Mutating a nanobody against a Hymenobacter four helix bundle protein

The target is a four helix bundle protein from Hymenobacter.

Target sequence: MHDYRELRVWQDAINLAVEVYQLTSLFPSSEKFNLVSQMNRAAVLVGSNIGEGAGRASNAEFTQFLHYASGSCTELITQIVIAERLGFASKEGAETVSARVQSVHRQIISLIQTLRKG

Starting nanobody, numbered sequentially along the chain: EVQLVESGGGLVQTGGSLRLSCTASGSISFKNSAGWYRQVPGTQYELVAGIILGGLLQYEDSVKGRFTISRDNAKNTLYLQMNSLKPEDTGMYYCAGASSSTYELSWGQGTQVTVSS

Structure prediction before any mutation:
Amino acid sequence: MHDYRELRVWQDAINLAVEVYQLTSLFPSSEKFNLVSQMNRAAVLVGSNIGEGAGRASNAEFTQFLHYASGSCTELITQIVIAERLGFASKEGAETVSARVQSVHRQIISLIQTLRKG
Amino acid sequence: EVQLVESGGGLVQTGGSLRLSCTASGSISFKNSAGWYRQVPGTQYELVAGIILGGLLQYEDSVKGRFTISRDNAKNTLYLQMNSLKPEDTGMYYCAGASSSTYELSWGQGTQVTVSS
């Protein structure tokens, strides 16, 4: 079992969540309980699922939670595209945060592959 | 309590310049998220310029190249340098900063900018 707090992917997922909160902070207040809430939740779930999976006894359980984290990454990417199309996020802000999500997503997939080799 | 104080608005001719300032106090700062919003009467508020993600600058398309957002964290002050002003830039301008504990934006009372032909 790994100390999940030492995993690069977990650390990057925490940073991603903070960046998503900063991105959504400039959205219209009318979206506080709509798109803002949905995006912030998806961002938090990326790191939460990594941490929960790392606390499980088996690589198979860890892998299952990494798949959940992967799903939250794709959900978040979709929401960022929506936010840009609605004019809530600038193109530059959307691109920056999307690149961070994709980086974390690639790390999750790499970790899944590593766990399957063992 | 007064937490955000804007200044620097006024009447200016087309092509002119203005510099808006906004000083924050209490728990409000511009370190994480900061922005200038504007409203033409009868319309929605729109983000004119913002700072996020530790320094990424964002601009509405119509102001790119003409407006510059900046901050001085030591003075807890946010600025908007507005050059090459056009009549369509007329509106009430509000600064916004974030509480350190909630990430929610707080807004000032606004300063009027009027650009005449």

Every structure and binding outcome here comes from a computed prediction, not a measurement.

1. Q: Does p.Leu53Tyr, in the binder's CDR2 loop, strengthen binding to the target? A: No, predicted binding gets weaker. Neither the starting design nor this variant, with its larger aromatic side chain, can be placed reliably on the target, so contacts cannot explain the result. The starting design remains the incumbent, the best design so far.

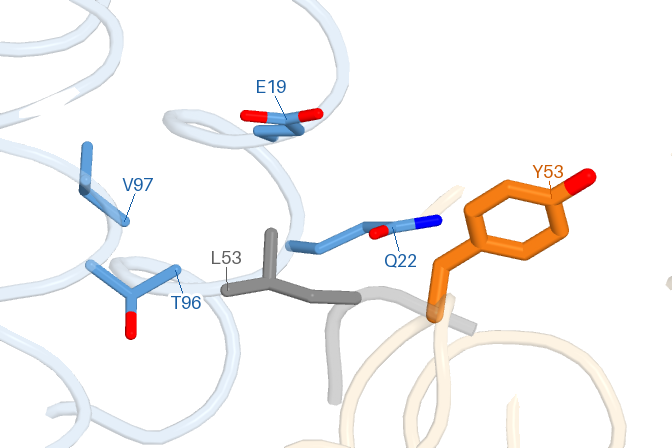
Binder mutation p.Leu53Tyr, with the old side chain in gray, the new one in orange, and target Glu19, Gln22, Thr96 and Val97 in blue. Only one of the repeated predictions is pictured each time, with dashes for its possible hydrogen bonds; the text follows the consensus of the predictions, so the two can differ.

2. Q: If only variants that improve binding are worth keeping, does p.Leu53Ile qualify? A: It doesn't; predicted binding goes down. Isoleucine keeps leucine's size and greasiness but branches closer to the backbone. The binder's placement is still too uncertain to show why that matters.

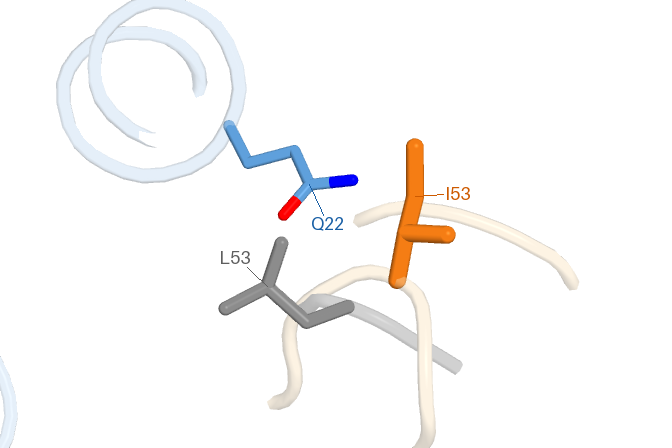
Binder mutation p.Leu53Ile and target Gln22, with the old binder laid onto the new pose.

3. Q: Will p.Leu105Ala, in CDR3, let the binder engage the target more strongly? A: No, it is predicted to engage less strongly. Alanine removes most of a hydrophobic side chain, but without a dependable model of either complex, no lost contact can be named.

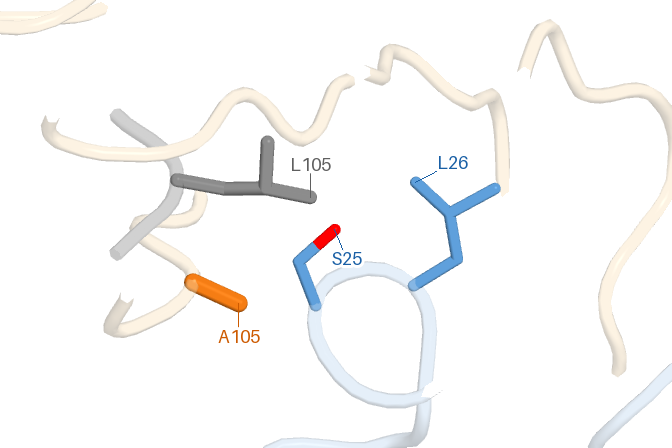
Binder mutation p.Leu105Ala with target Ser25 and Leu26.

4. Q: Do p.Asn32His in CDR1 and p.Ile52His in CDR2 together bring about stronger binding than the incumbent's? A: No, computed binding weakens. Imidazole rings replace a small amide and a hydrophobic side chain. The complex stays unresolved, and neither mutation can be blamed individually.

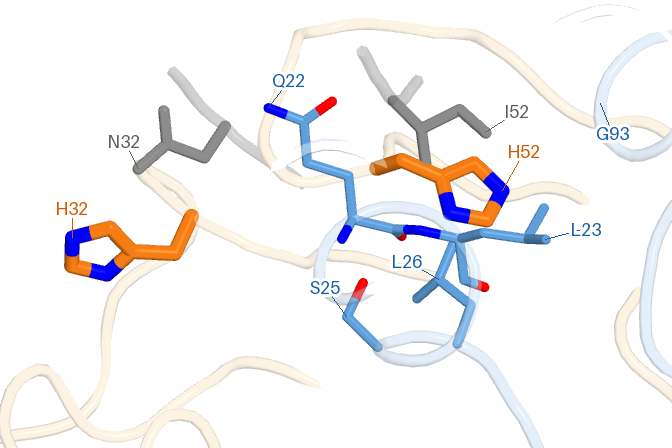
Binder mutations p.Asn32His and p.Ile52His with target Gln22, Leu23, Ser25, Leu26 and Gly93.

5. Q: Does p.Leu57Gln, in CDR2, leave binding intact? A: Yes, and it is predicted to improve it. The binder now takes a defined position on the target, although its new Gln57 makes no consistent contact there. The benefit is presumably indirect, perhaps because a polar amide suits the loop's surroundings better than leucine does. This variant becomes the incumbent.

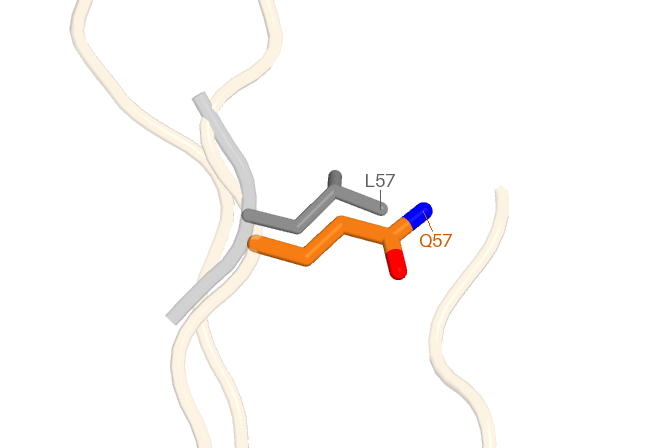
Binder mutation p.Leu57Gln, with no target residue near enough to draw.

6. Q: Do p.Ala34Thr in CDR1 and p.Tyr103Asp in CDR3 strengthen binding? A: No, predicted binding gets far weaker. In the incumbent, binder Ala34 grazes target Leu26, while binder Tyr103 rests against target Val18, Tyr21 and Gln22. The variant has no reliable placement. Trading a packed ring for a short, charged side chain looks costly, but this round alone cannot separate the two mutations.

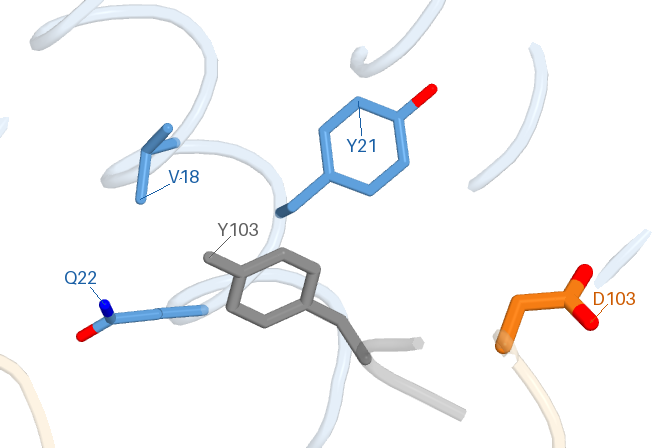
Binder mutation p.Tyr103Asp with target Val18, Tyr21 and Gln22, the variant laid onto the earlier design's pose.

7. Q: Does p.Leu56Met, in CDR2, qualify as an improvement? A: It doesn't; modelled binding goes down. Binder Leu56 lies against target Glu92, and with methionine the complex becomes uncertain. Both side chains are hydrophobic, so leucine's branched, less flexible shape may be what counts.

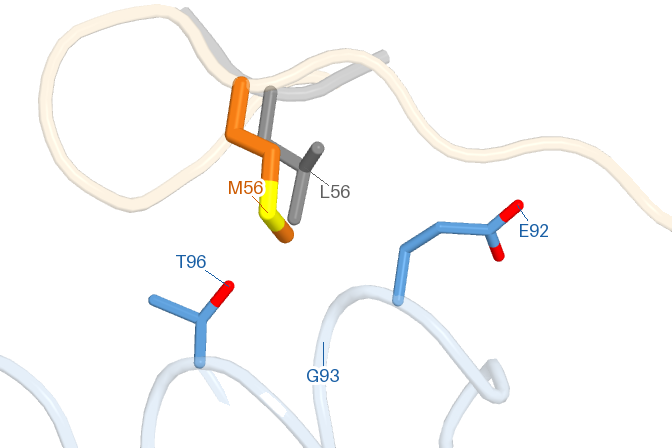
Binder mutation p.Leu56Met with target Glu92, Gly93 and Thr96.

8. Q: Will p.Ser29Thr, in CDR1, let the binder engage more strongly? A: No, it is expected to engage about as strongly. Neither serine nor threonine keeps in contact with the target, so the added methyl group probably has nothing to press on. The incumbent keeps Ser29.

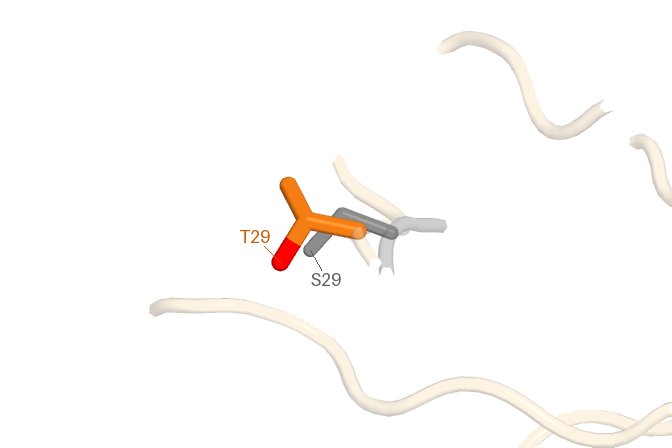
Binder mutation p.Ser29Thr, with no target residue close enough to show.

9. Q: Do p.Ser33Thr in CDR1 and p.Gly54Thr in CDR2 bring about stronger binding than the incumbent's? A: No, predicted binding weakens. Beforehand, binder Ser33 hydrogen-bonds to target Ser25, and binder Gly54 brushes target Gln22. Afterward, no trustworthy arrangement emerges. Threonine's branched side chain could crowd either position, and the pair does not reveal which.

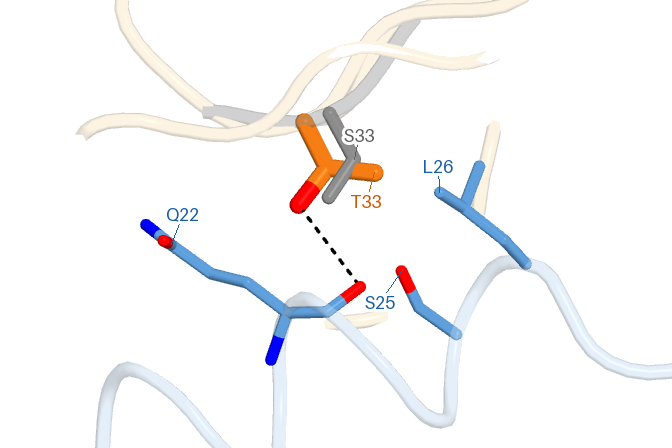
Binder mutation p.Ser33Thr with target Gln22, Ser25 and Leu26.

10. Q: Does p.Tyr103Asp on its own leave binding intact? A: No, it severely impairs predicted binding. The CDR3 ring that covers target Val18, Tyr21 and Gln22 is gone, and the binder loses its defined position. This mutation is therefore enough for a loss like that in round 6. Aspartate is probably too short to cover this largely hydrophobic patch, and its charge would be costly to bury there.

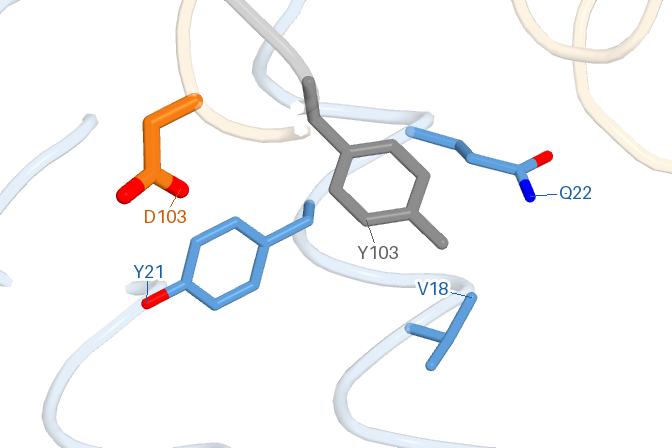
Binder mutation p.Tyr103Asp alone, laid onto the earlier design's pose, with target Val18, Tyr21 and Gln22.

11. Q: Does p.Leu105His, in CDR3, strengthen binding? A: No, computed binding gets much weaker. Binder Leu105 sits against target Ser25, whereas the histidine variant cannot be placed with confidence. Taken with alanine in round 3, this suggests that the position needs a side chain that is both sizeable and nonpolar.

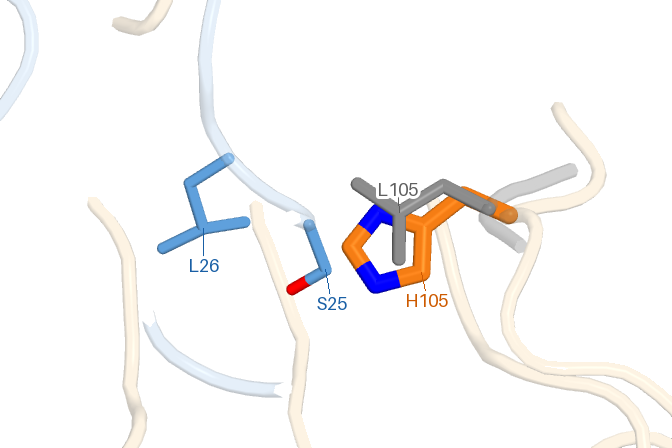
Binder mutation p.Leu105His with target Ser25 and Leu26.

12. Q: If better binding is the requirement, do p.Ser33Ala in CDR1 and p.Gly54Ser in CDR2 qualify? A: They do; predicted binding goes up. Binder residue 33 gives up its hydrogen bond to target Ser25 and, as alanine, nestles against target Gln22 and Leu26. Binder Ser54 lightly touches target Glu19 as well as Gln22.

Neighboring contacts shift too. Binder Ile52 moves from target Leu23 and Leu26 to Glu19, binder Leu53 stops packing on that glutamate, and binder Leu56 gains target Gly93 and Thr96. The loops seem to reseat, though neither mutation can take sole credit. Both join p.Leu57Gln in the incumbent.

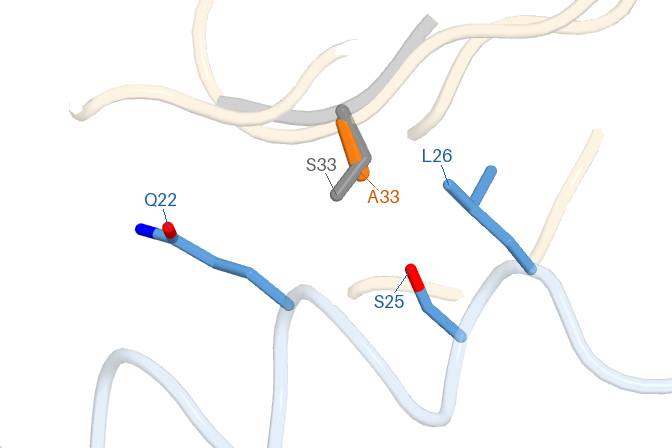
Binder mutation p.Ser33Ala with target Gln22, Ser25 and Leu26.

13. Q: Will p.Leu53Gly, in CDR2, let the binder engage more strongly? A: Yes, far more strongly in the prediction. Binder residue 53 hydrogen-bonds to target Gln22 through its backbone, so that bond survives the loss of the side chain. Binder Asn32 now packs against the same glutamine, and binder Ser54 gains a hydrogen bond to target Glu19.

Glycine's small size and backbone freedom plausibly let its neighbors settle closer. That reading fits rounds 1 and 2, where tyrosine and isoleucine keep the position bulky. The mutation is carried forward.

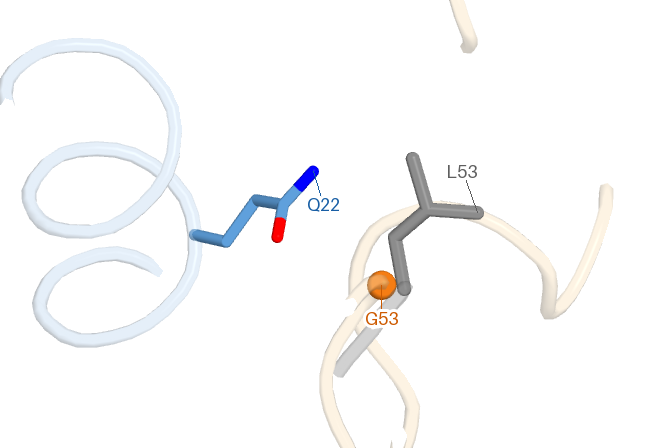
Binder mutation p.Leu53Gly with target Gln22.

14. Q: Does p.Tyr103Leu, in CDR3, bring about stronger binding than the incumbent's? A: No; predicted binding roughly matches it. Binder Tyr103 now lies against target Tyr21 and Gln22, and leucine retains the Tyr21 contact. Given the result with aspartate, hydrophobic bulk appears to matter more here than the ring or its hydroxyl. The incumbent keeps tyrosine.

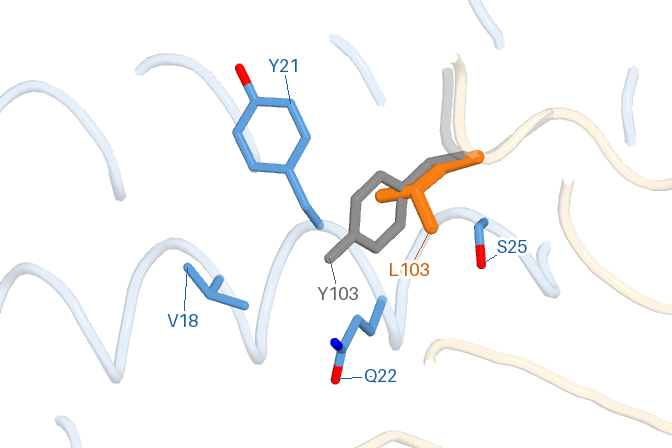
Binder mutation p.Tyr103Leu with target Val18, Tyr21, Gln22 and Ser25.

15. Q: Does p.Leu105Arg, in CDR3, leave binding intact? A: No, it impairs modelled binding. In this incumbent, binder Leu105 packs against target Leu26. Arginine instead hydrogen-bonds to the backbone of target Ser25 and Phe27. Such bonds compete with water and apparently do not repay the lost hydrophobic contact, in line with leucine's advantage over alanine and histidine.

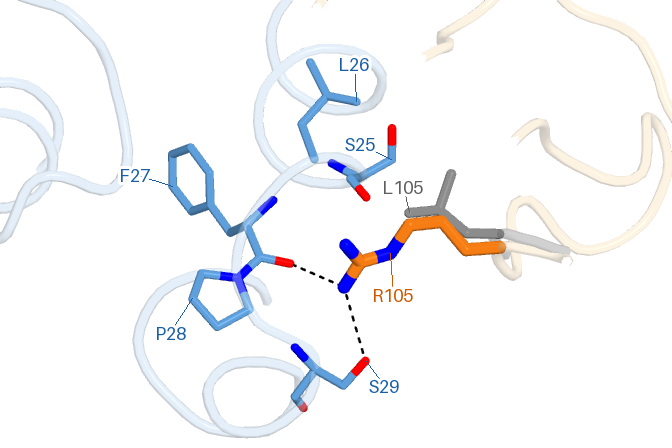
Binder mutation p.Leu105Arg with target Ser25, Leu26, Phe27, Pro28 and Ser29.

16. Q: Does p.Gln58Val, in CDR2, strengthen binding? A: No, predicted binding gets far weaker. Binder Gln58 hydrogen-bonds to both the backbone and side chain of target Ser90, and packs against that serine and target Gly93. Valine only skims target Leu23, Leu26, Ser90 and Gly93, and binder Ala33 loses its packing on target Leu26. The likely cause is that valine has neither glutamine's reach nor its hydrogen-bonding amide.

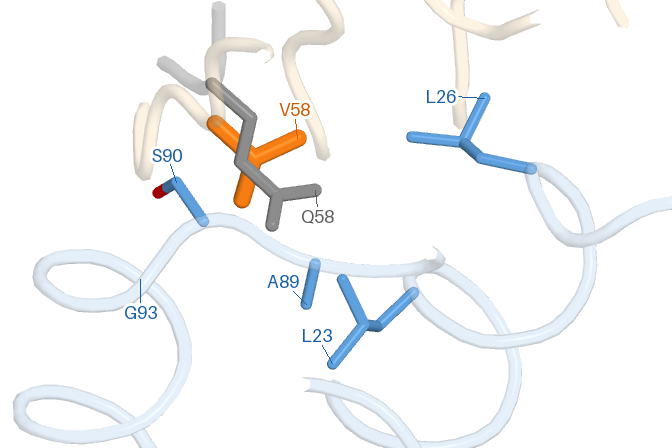
Binder mutation p.Gln58Val with target Leu23, Leu26, Ala89, Ser90 and Gly93.

17. Q: Do p.Ala33Arg in CDR1 and p.Leu105Gly in CDR3 qualify as an improvement? A: They don't; predicted binding drops sharply. Binder Ala33 fits against target Gln22 and Leu26, with binder Leu105 covering the same leucine, whereas the variant has no dependable placement. Arginine may overfill one spot while glycine empties the other, but their effects cannot be separated.

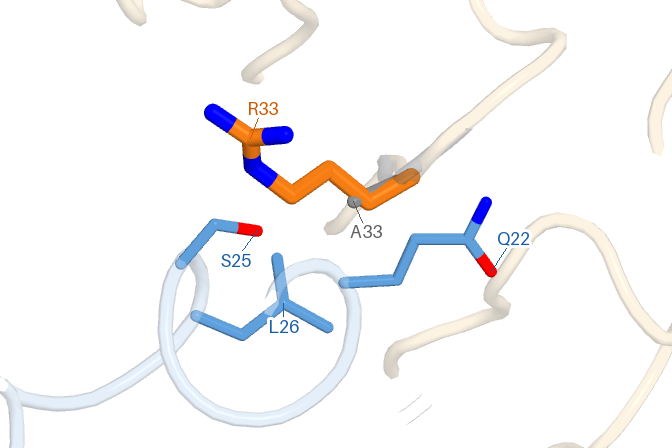
Binder mutation p.Ala33Arg with target Gln22, Ser25 and Leu26, the variant laid onto the earlier design's pose.

The best design overall is the incumbent from round 13, carrying p.Ser33Ala, p.Leu53Gly, p.Gly54Ser and p.Leu57Gln. It is predicted to bind far better than the starting design, and its interface is modelled with confidence.

Final sequence: EVQLVESGGGLVQTGGSLRLSCTASGSISFKNAAGWYRQVPGTQYELVAGIIGSGLQQYEDSVKGRFTISRDNAKNTLYLQMNSLKPEDTGMYYCAGASSSTYELSWGQGTQVTVSS

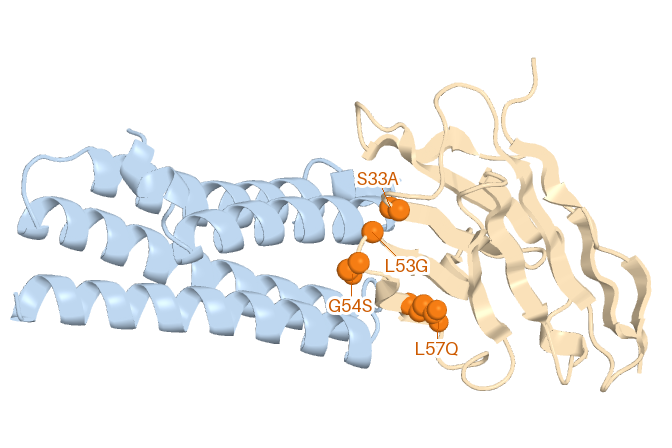
The whole final complex, with the target in pale blue, the binder in pale orange, and side chains that differ from the start as orange spheres.

The predictions favor a binder that meets the target helix bearing Glu19, Gln22 and Leu26 with small residues in CDR1 and CDR2. Binder Gly53 has the clearest support, while Ala33 and Ser54 are supported as a pair. In CDR3 they favor hydrophobic bulk: tyrosine or leucine at 103 against target Tyr21, and leucine at 105 against target Leu26.

Nearby, they favor binder Gln58 for its hydrogen bonds to target Ser90, binder Leu56 against target Gly93 and Thr96, and glutamine over leucine at binder position 57, which makes no lasting contact. The model also shows salt bridges from binder Lys64 to target Glu92 and from binder Glu104 to target Lys32, plus a hydrogen bond from binder Tyr37 to the backbone of target Leu26, though no round tests these.

In the binder, the predictions argue against bulk at 53, methionine at 56, valine at 58, aspartate at 103, and a small or polar replacement at 105, even one that adds hydrogen bonds.